# Reading a minibinder's interface with ComGF

The target is the competence protein ComGF from Facklamia, possibly a single domain of it: MNKNRLENHKWQTKLNEALIYQVVFEDEVAFFQLNEENFLEKAQQNLKPTSLEVSDLLTEHKEQLNFTARYHIEGNHINLIQSIHTAKQYEISFEGPKVTLISADGSEIVLERVKR

The starting design is a helical minibinder of 93 residues: SVEELLEIFREKAEEFEEFLKEAESKGKNEEAKKLKKEFKSIVFEFLMLYFEYKDLIEKGREEEAEEIEERMKELVPRLIELIEELVEVVEEN

Backbone model:
């Protein structure tokens, strides 16, 4: 039920203005794929007037910026695990095309369904 | 302020780039290669902290933003040290 609803759609989440991700839940792995165009735009805006090419920053850090997490859905909860030290449980709340993942400490991950 | 810190960081980044061009014009590309990689890493870290800082301020989480600002401040001395290392490459026979 909750598992199927998360796994059947592509989602978008925004961590900050430069870090916007598309998220796919598939086979116990959540893939977080950075919106590269947005990242380059924000990085460029803040590095002017330097001559540093921001595309080099993206290229050298691409694996760091794109990441995965293992997930386990149990009833109304999802555990997201990136490593032994970065595991956290969230309560799943659906509201139309929007899903909010809420942890006990009050932190939230907002996922908005992406068309197609 | 964080905006003054950003301006200082930009100035030092431009200084590094000027010495890098000089090192490359003298054929010191291999000697400067590690420093160039470290430079890009420092710039990347600074930007990520800056975006996090702005997000925390927007959300009213000022104490956490202050911790991020302190981390940003620490990157300026690291960049200055990198400039000093690059100057040594430029001046080496």
């Amino acid at each position: 039920m909750n598992k199927n609803r998360l796994e059947n759609h592509k989602w978008q989440t925004k961590l900050n203005e430069a870090l916007i991700y598309q998220v796919v839940f598939e086979d116990e792995v959540a893939f977080f794929q950075l919106n590269e165009e947005n990242f380059l735009e924000k990085a460029q805006q803040n590095l002017k007037p330097t001559s540093l090419e921001v595309s080099d920053l993206l290229t050298e850090h691409k694996e760091q910026l794109n990441f995965t997490a293992r997930y386990h859905i149990e009833g109304n909860h999802i555990n997201l695990i990136q490593s032994i030290h970065t595991a956290k449980q969230y309560e799943i709340s659906f509201e139309g095309p929007k899903v909010t993942l809420i942890s006990a400490d009050g932190s939230e991950i907002v996922l908005e369904r992406v068309k197609r | 302020s964080v905006e003054e810190l950003l301006e200082i960081f930009r100035e030092k980044a431009e200084e590094f780039e000027e010495f890098l061009k000089e090192a490359e014009s003298k054929g010191k590309n291999e000697e400067a290669k590690k420093l160039k990689k470290e430079f890009k890493s420092i710039v990347f870290e600074f930007l990520m902290l800056y975006f996090e800082y702005k997000d925390l301020i927007e959300k009213g989480r000022e104490e956490e933003a202050e911790e991020i600002e302190e981390r940003m401040k620490e990157l300026v001395p690291r960049l200055i040290e990198l400039i000093e290392e690059l100057v040594e490459v430029v001046e080496e026979n």

The binder's second helix lies across a largely hydrophobic target surface that includes Phe39, Ala43, Leu47, Leu57 and Leu65, with acidic and polar residues at its edges. The first helix follows the target's loop from Lys48 to Leu52.

Every structure and binding outcome here comes from computation rather than experiment. Each mutant is made from the baseline, the best design so far, and compared with it.

## The second helix and its surroundings

After the L47D mutation, does predicted binding go down? Yes, it does. The binder's Leu47 rests against the target's Ala43 and Leu47. Aspartate keeps the leucine contact and forms a hydrogen bond to target Asn46, but loses Ala43, and the first helix gives up contacts with target Lys48 and Thr50. The new bond probably cannot repay the cost of placing a charge among nonpolar side chains.

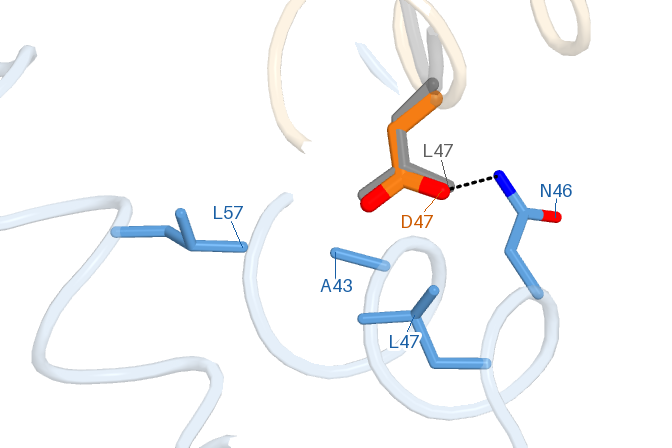
The binder's L47D mutation near target Ala43, Asn46 and Leu47, with the old side chain in gray, the new one in orange and target residues in blue. These views use one predicted model apiece and draw its polar contacts as dashes; the text goes by what most predictions agree on, which may be fewer bonds.

Should I expect V87K to boost binding? No, expect little change. Position 87 is on the binder's third helix, where neither valine nor lysine makes a lasting contact with the target. Valine stays.

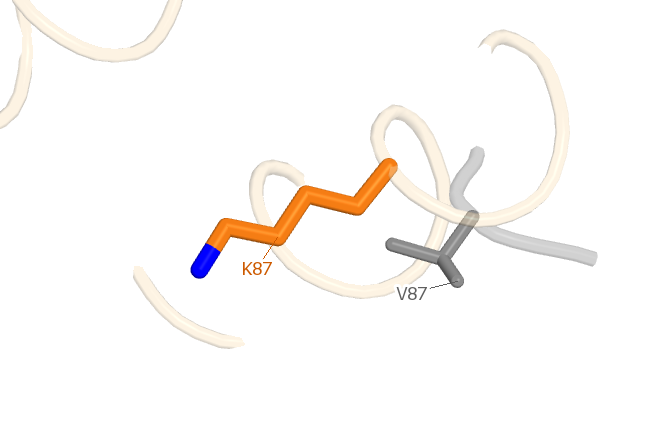
The V87K mutation, with no target residue close enough to be drawn.

What would you expect if M48W were applied to the binder? Expect much weaker binding. The binder's Met48 lies against target Phe39, whereas the tryptophan mutant cannot be placed on the target with any confidence. With no reliable contacts to inspect, one can only infer that a rigid double ring fits poorly where a slender, flexible chain sat.

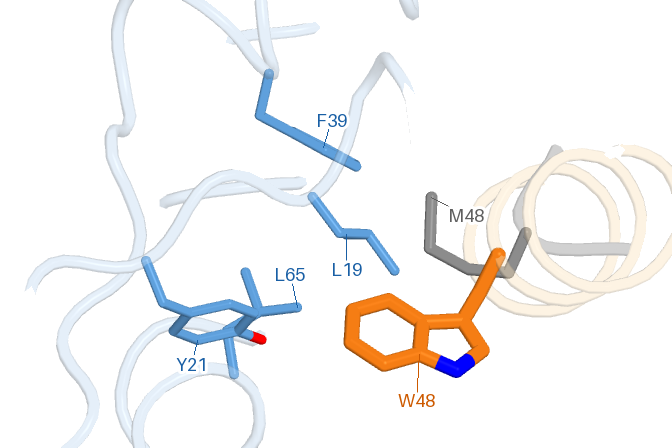
The M48W mutation beside target Leu19, Tyr21, Phe39 and Leu65.

With V43W and F44S together, does predicted binding fall? Yes, steeply. The binder's Val43 touches target Leu47 and Leu52, and its Phe44 touches Leu57, His61 and Leu65. The mutant has no dependable modelled complex. Tryptophan may crowd one site while serine leaves the other underfilled, but their effects cannot be separated.

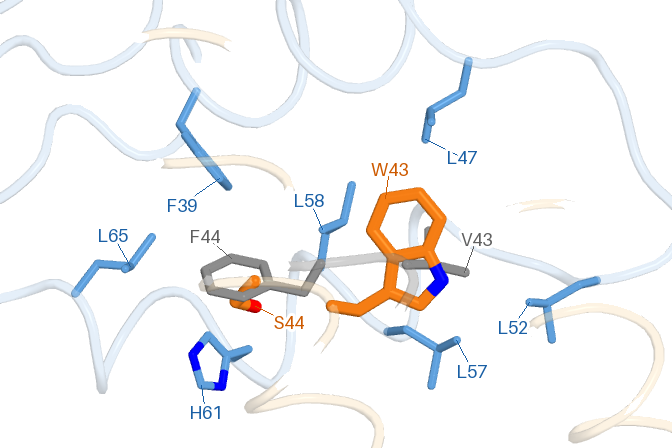
The V43W and F44S mutations among target Phe39, Leu47, Leu52, Leu57, His61 and Leu65.

Should I expect R10Y with F44S to strengthen binding? No, expect a large decline. On the binder's first helix, Tyr10 retains the arginine's hydrogen bonds to the backbone of target Asn46 and Lys48 and adds one to Leu47. Binder Ser44, however, reaches only His61, abandoning target Leu57 and Leu65, and several other contacts slip. Lost hydrophobic packing is a plausible cause, though either mutation could contribute.

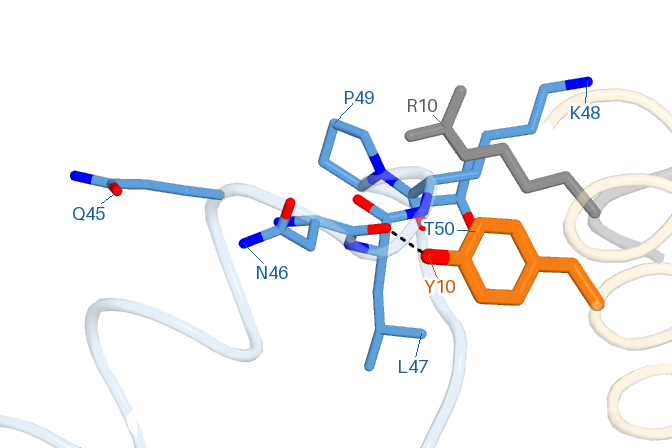
The R10Y mutation beside the target stretch from Gln45 to Thr50.

What would you expect from D55L? Expect roughly unchanged binding. The binder's Asp55 lies against target Asn16 at the edge of the site, and leucine does the same. This contact seems to need no charge and to gain nothing from a greasier side chain.

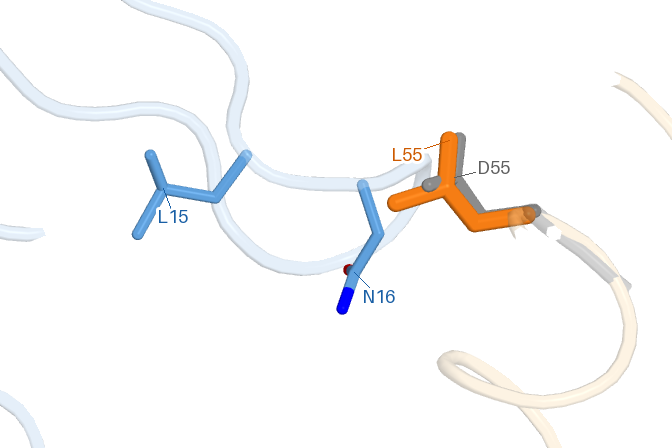
The D55L mutation next to target Leu15 and Asn16.

Does K59W lower predicted binding? No, it stays about level. The binder's Lys59, further along the second helix, only grazes target Leu15, and tryptophan finds no consistent partner. The position appears too peripheral for a large ring to help, and the starting design remains the baseline.

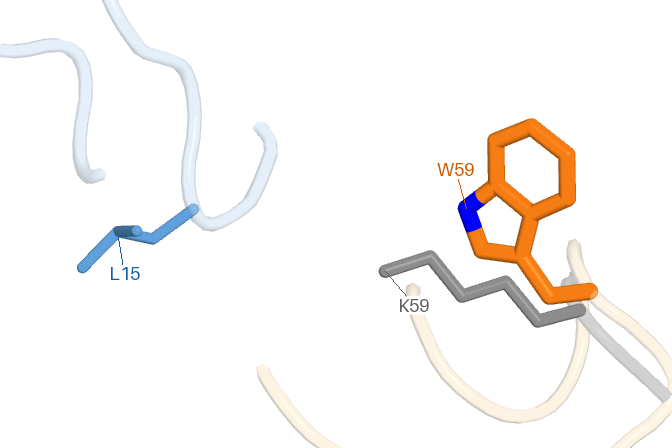
The K59W mutation near target Leu15.

## The Ser51 loop and the Asn16 edge

Should I expect E17M to boost binding? Yes, a boost is predicted. The binder's Glu17, on the first helix, hydrogen-bonds to the side chain of target Ser51 and to the backbone of Ser51 and Leu52. Methionine gives up these bonds and settles against Leu52, which the binder's Phe39 now touches too. Covering that leucine is probably worth more than polar bonds for which water competes. E17M joins the baseline.

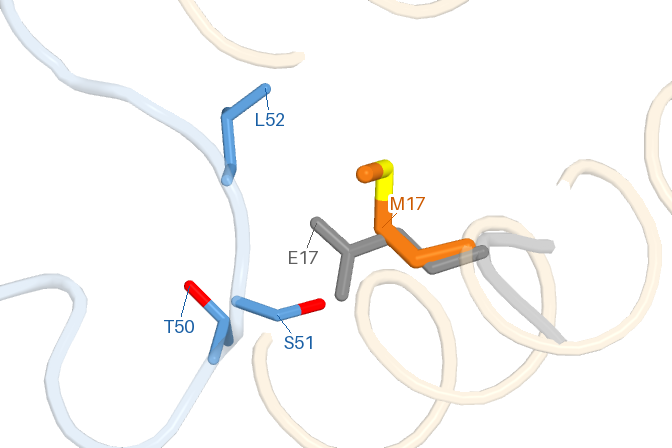
The E17M mutation beside target Thr50, Ser51 and Leu52.

What would you expect if M48Q and D55H were applied together? Expect far weaker binding. The binder's Met48 leans on target Phe39, but glutamine merely brushes Leu19, Phe39 and Leu65. Binder His55 keeps the contact with target Asn16 and adds a hydrogen bond to the Leu15 backbone. A polar amide in a hydrophobic pocket is the likelier problem, although neither mutation is tried alone.

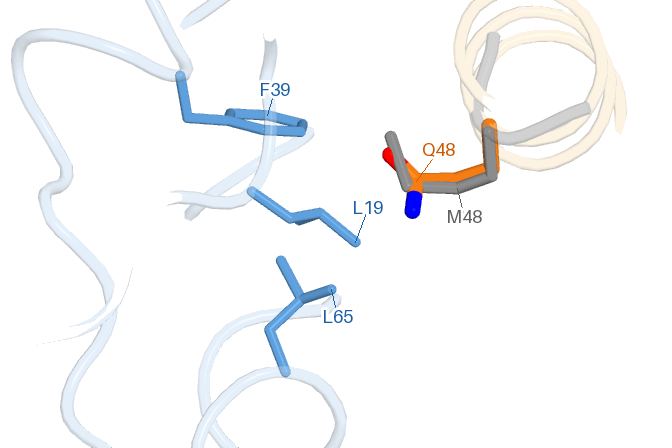
The M48Q mutation facing target Leu19, Phe39 and Leu65.

After D55P, does predicted binding go down? Yes, it declines. Proline at binder position 55 all but loses the aspartate's contact with target Asn16. Since leucine is tolerated here, losing the charge is an unlikely explanation. Proline lacks a backbone amide hydrogen and may distort this part of the helix.

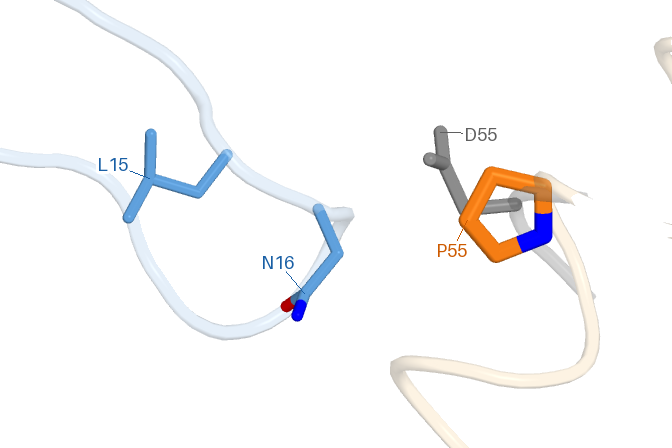
The D55P mutation next to target Leu15 and Asn16.

Should I expect E14Q to improve binding? No, expect about the same. In the current baseline, the binder's Glu14 sits against target Thr50 and hydrogen-bonds to both the backbone and side chain of Ser51. Glutamine keeps the packing and the backbone bond, suggesting that the negative charge is dispensable. The baseline keeps glutamate.

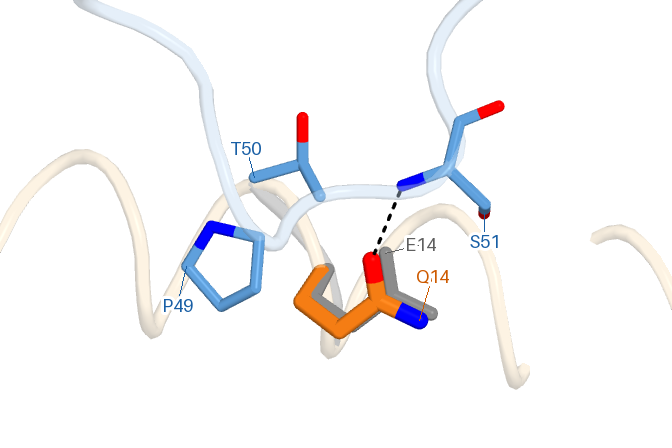
The E14Q mutation beside target Pro49, Thr50 and Ser51.

## Around Asn46

What would you expect if E14Q were combined with F51W? Expect stronger binding. The binder's Phe51 touches target Glu17, Ala18, Lys42 and Asn46. Tryptophan also reaches Phe39 and Ala43, and forms a hydrogen bond to Asn46, which phenylalanine's ring cannot do. Binder Gln14 holds Thr50 and both Ser51 bonds.

Nearby, binder Met48 loses target Phe39, while binder Phe44 gains Gln64 and Arg10 gains Leu47 and Thr50. Because E14Q alone changes little, the gain probably comes from the tryptophan's broader, partly polar ring. Both mutations enter the baseline.

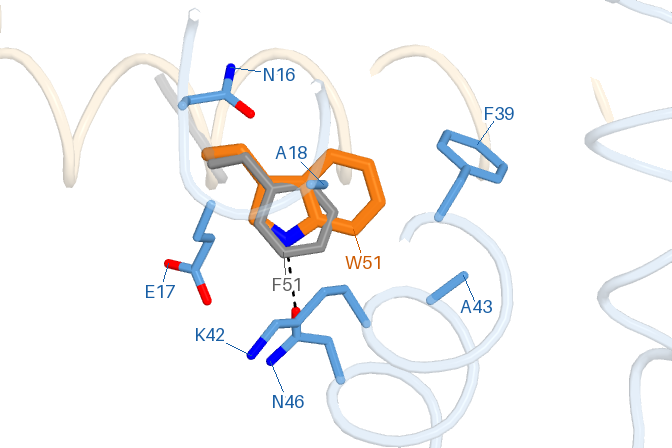
The F51W mutation among target Glu17, Ala18, Phe39, Lys42, Ala43 and Asn46.

Does R10H reduce predicted binding? Yes, it goes down. The binder's Arg10 hydrogen-bonds to the backbone of target Asn46 and Lys48, lies against Leu47, and bonds to Thr50 through its own backbone. Histidine keeps only the Asn46 bond and rests on Pro49, while binder Gln14 loses a bond to target Ser51. The shorter ring seems unable to bridge the backbone groups that arginine spans.

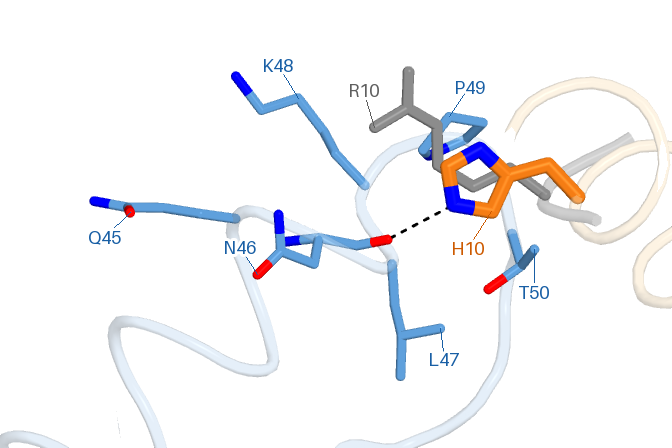
The R10H mutation along target Asn46, Leu47, Lys48, Pro49 and Thr50.

Should I expect L6F to boost binding? No, expect no real change. The binder's Leu6 only skims target Asn46, and phenylalanine makes fuller contact. Meanwhile, binder Arg10 loses its hold on target Leu47, Lys48 and Thr50. The gain and losses may offset each other, and leucine stays.

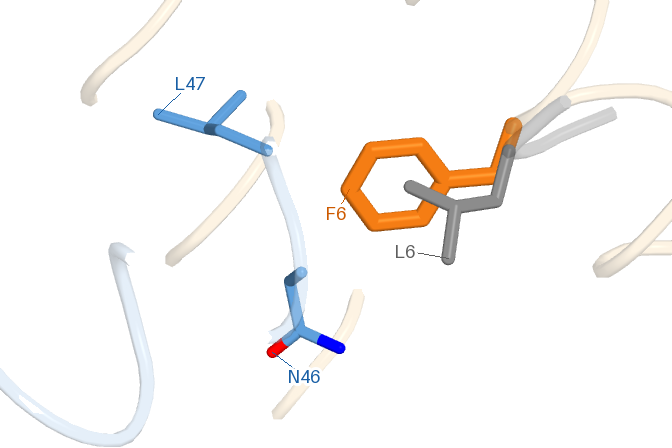
The L6F mutation near target Asn46 and Leu47.

What would you expect from Q14L together with L47F? Expect much weaker binding. Binder Leu14 still touches target Thr50 but cannot make the glutamine's hydrogen bonds to Ser51. Binder Phe47 keeps target Leu47 but trades Ala43 for Asn46, and binder Arg10 loses contacts with Leu47, Lys48 and Thr50. The missing bonds, the bulkier ring or both may be responsible.

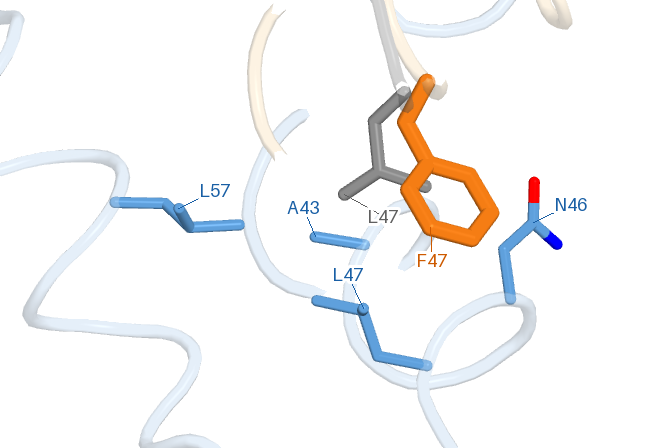
The L47F mutation near target Ala43, Asn46, Leu47 and Leu57.

With R10Y on its own, does predicted binding go down? Yes, it weakens. Binder Tyr10 bonds to the backbone of target Asn46 and lies against Asn46 and Pro49, but lacks the arginine's links to Leu47, Lys48 and Thr50. As with histidine, binder Phe44 also loses target Phe39. Tyrosine can reach the Lys48 backbone, as it does alongside F44S, but neither ring appears to match arginine's flexible, charged hydrogen-bond donor.

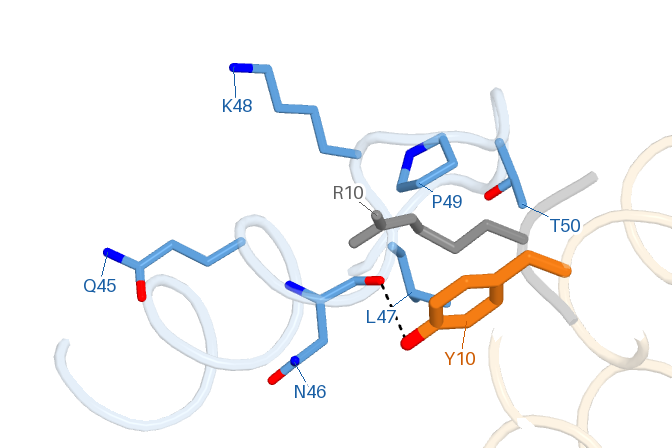
The R10Y mutation beside target Asn46, Leu47, Lys48 and Pro49.

## What the target wants from a binder

The best design carries E14Q, E17M and F51W: SVEELLEIFREKAQEFMEFLKEAESKGKNEEAKKLKKEFKSIVFEFLMLYWEYKDLIEKGREEEAEEIEERMKELVPRLIELIEELVEVVEEN

Its modelled interface is confident, and it is predicted to bind far better than the starting design.

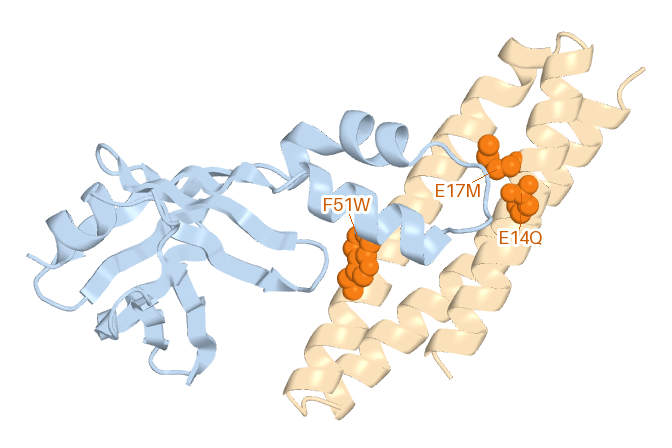
The whole final complex, with the target in pale blue, the binder in pale orange and the side chains that differ from the start as orange spheres.

The predictions favor a closely fitted hydrophobic face on the binder's second helix. Val43 meets target Leu47, Leu52 and Leu57, while Phe44 meets Phe39, His61, Gln64 and Leu65. The binder's Leu47 covers target Ala43 and Leu47, and Met48 now lies against Leu19 and Leu65. Position 51 has room for tryptophan, which combines broad packing with a hydrogen bond to target Asn46.

On the binder's first helix, they favor arginine at 10 to engage the target's backbone, glutamine or glutamate at 14 to bond with Ser51, and methionine at 17 to cover Leu52. At the rim, binder Lys40 forms salt bridges with target Asp56 and Glu60, and Lys54 with target Glu17, though neither lysine is varied.

The predictions weigh against aspartate at binder position 47, tryptophan at 48, histidine or tyrosine at 10, and proline at 55. Serine at 44, glutamine at 48, larger rings at 43 or 47 and leucine at 14 are also suspect, but appear only in paired mutations. The substitutions tried at 6, 59 and 87, like leucine at 55, offer no predicted gain.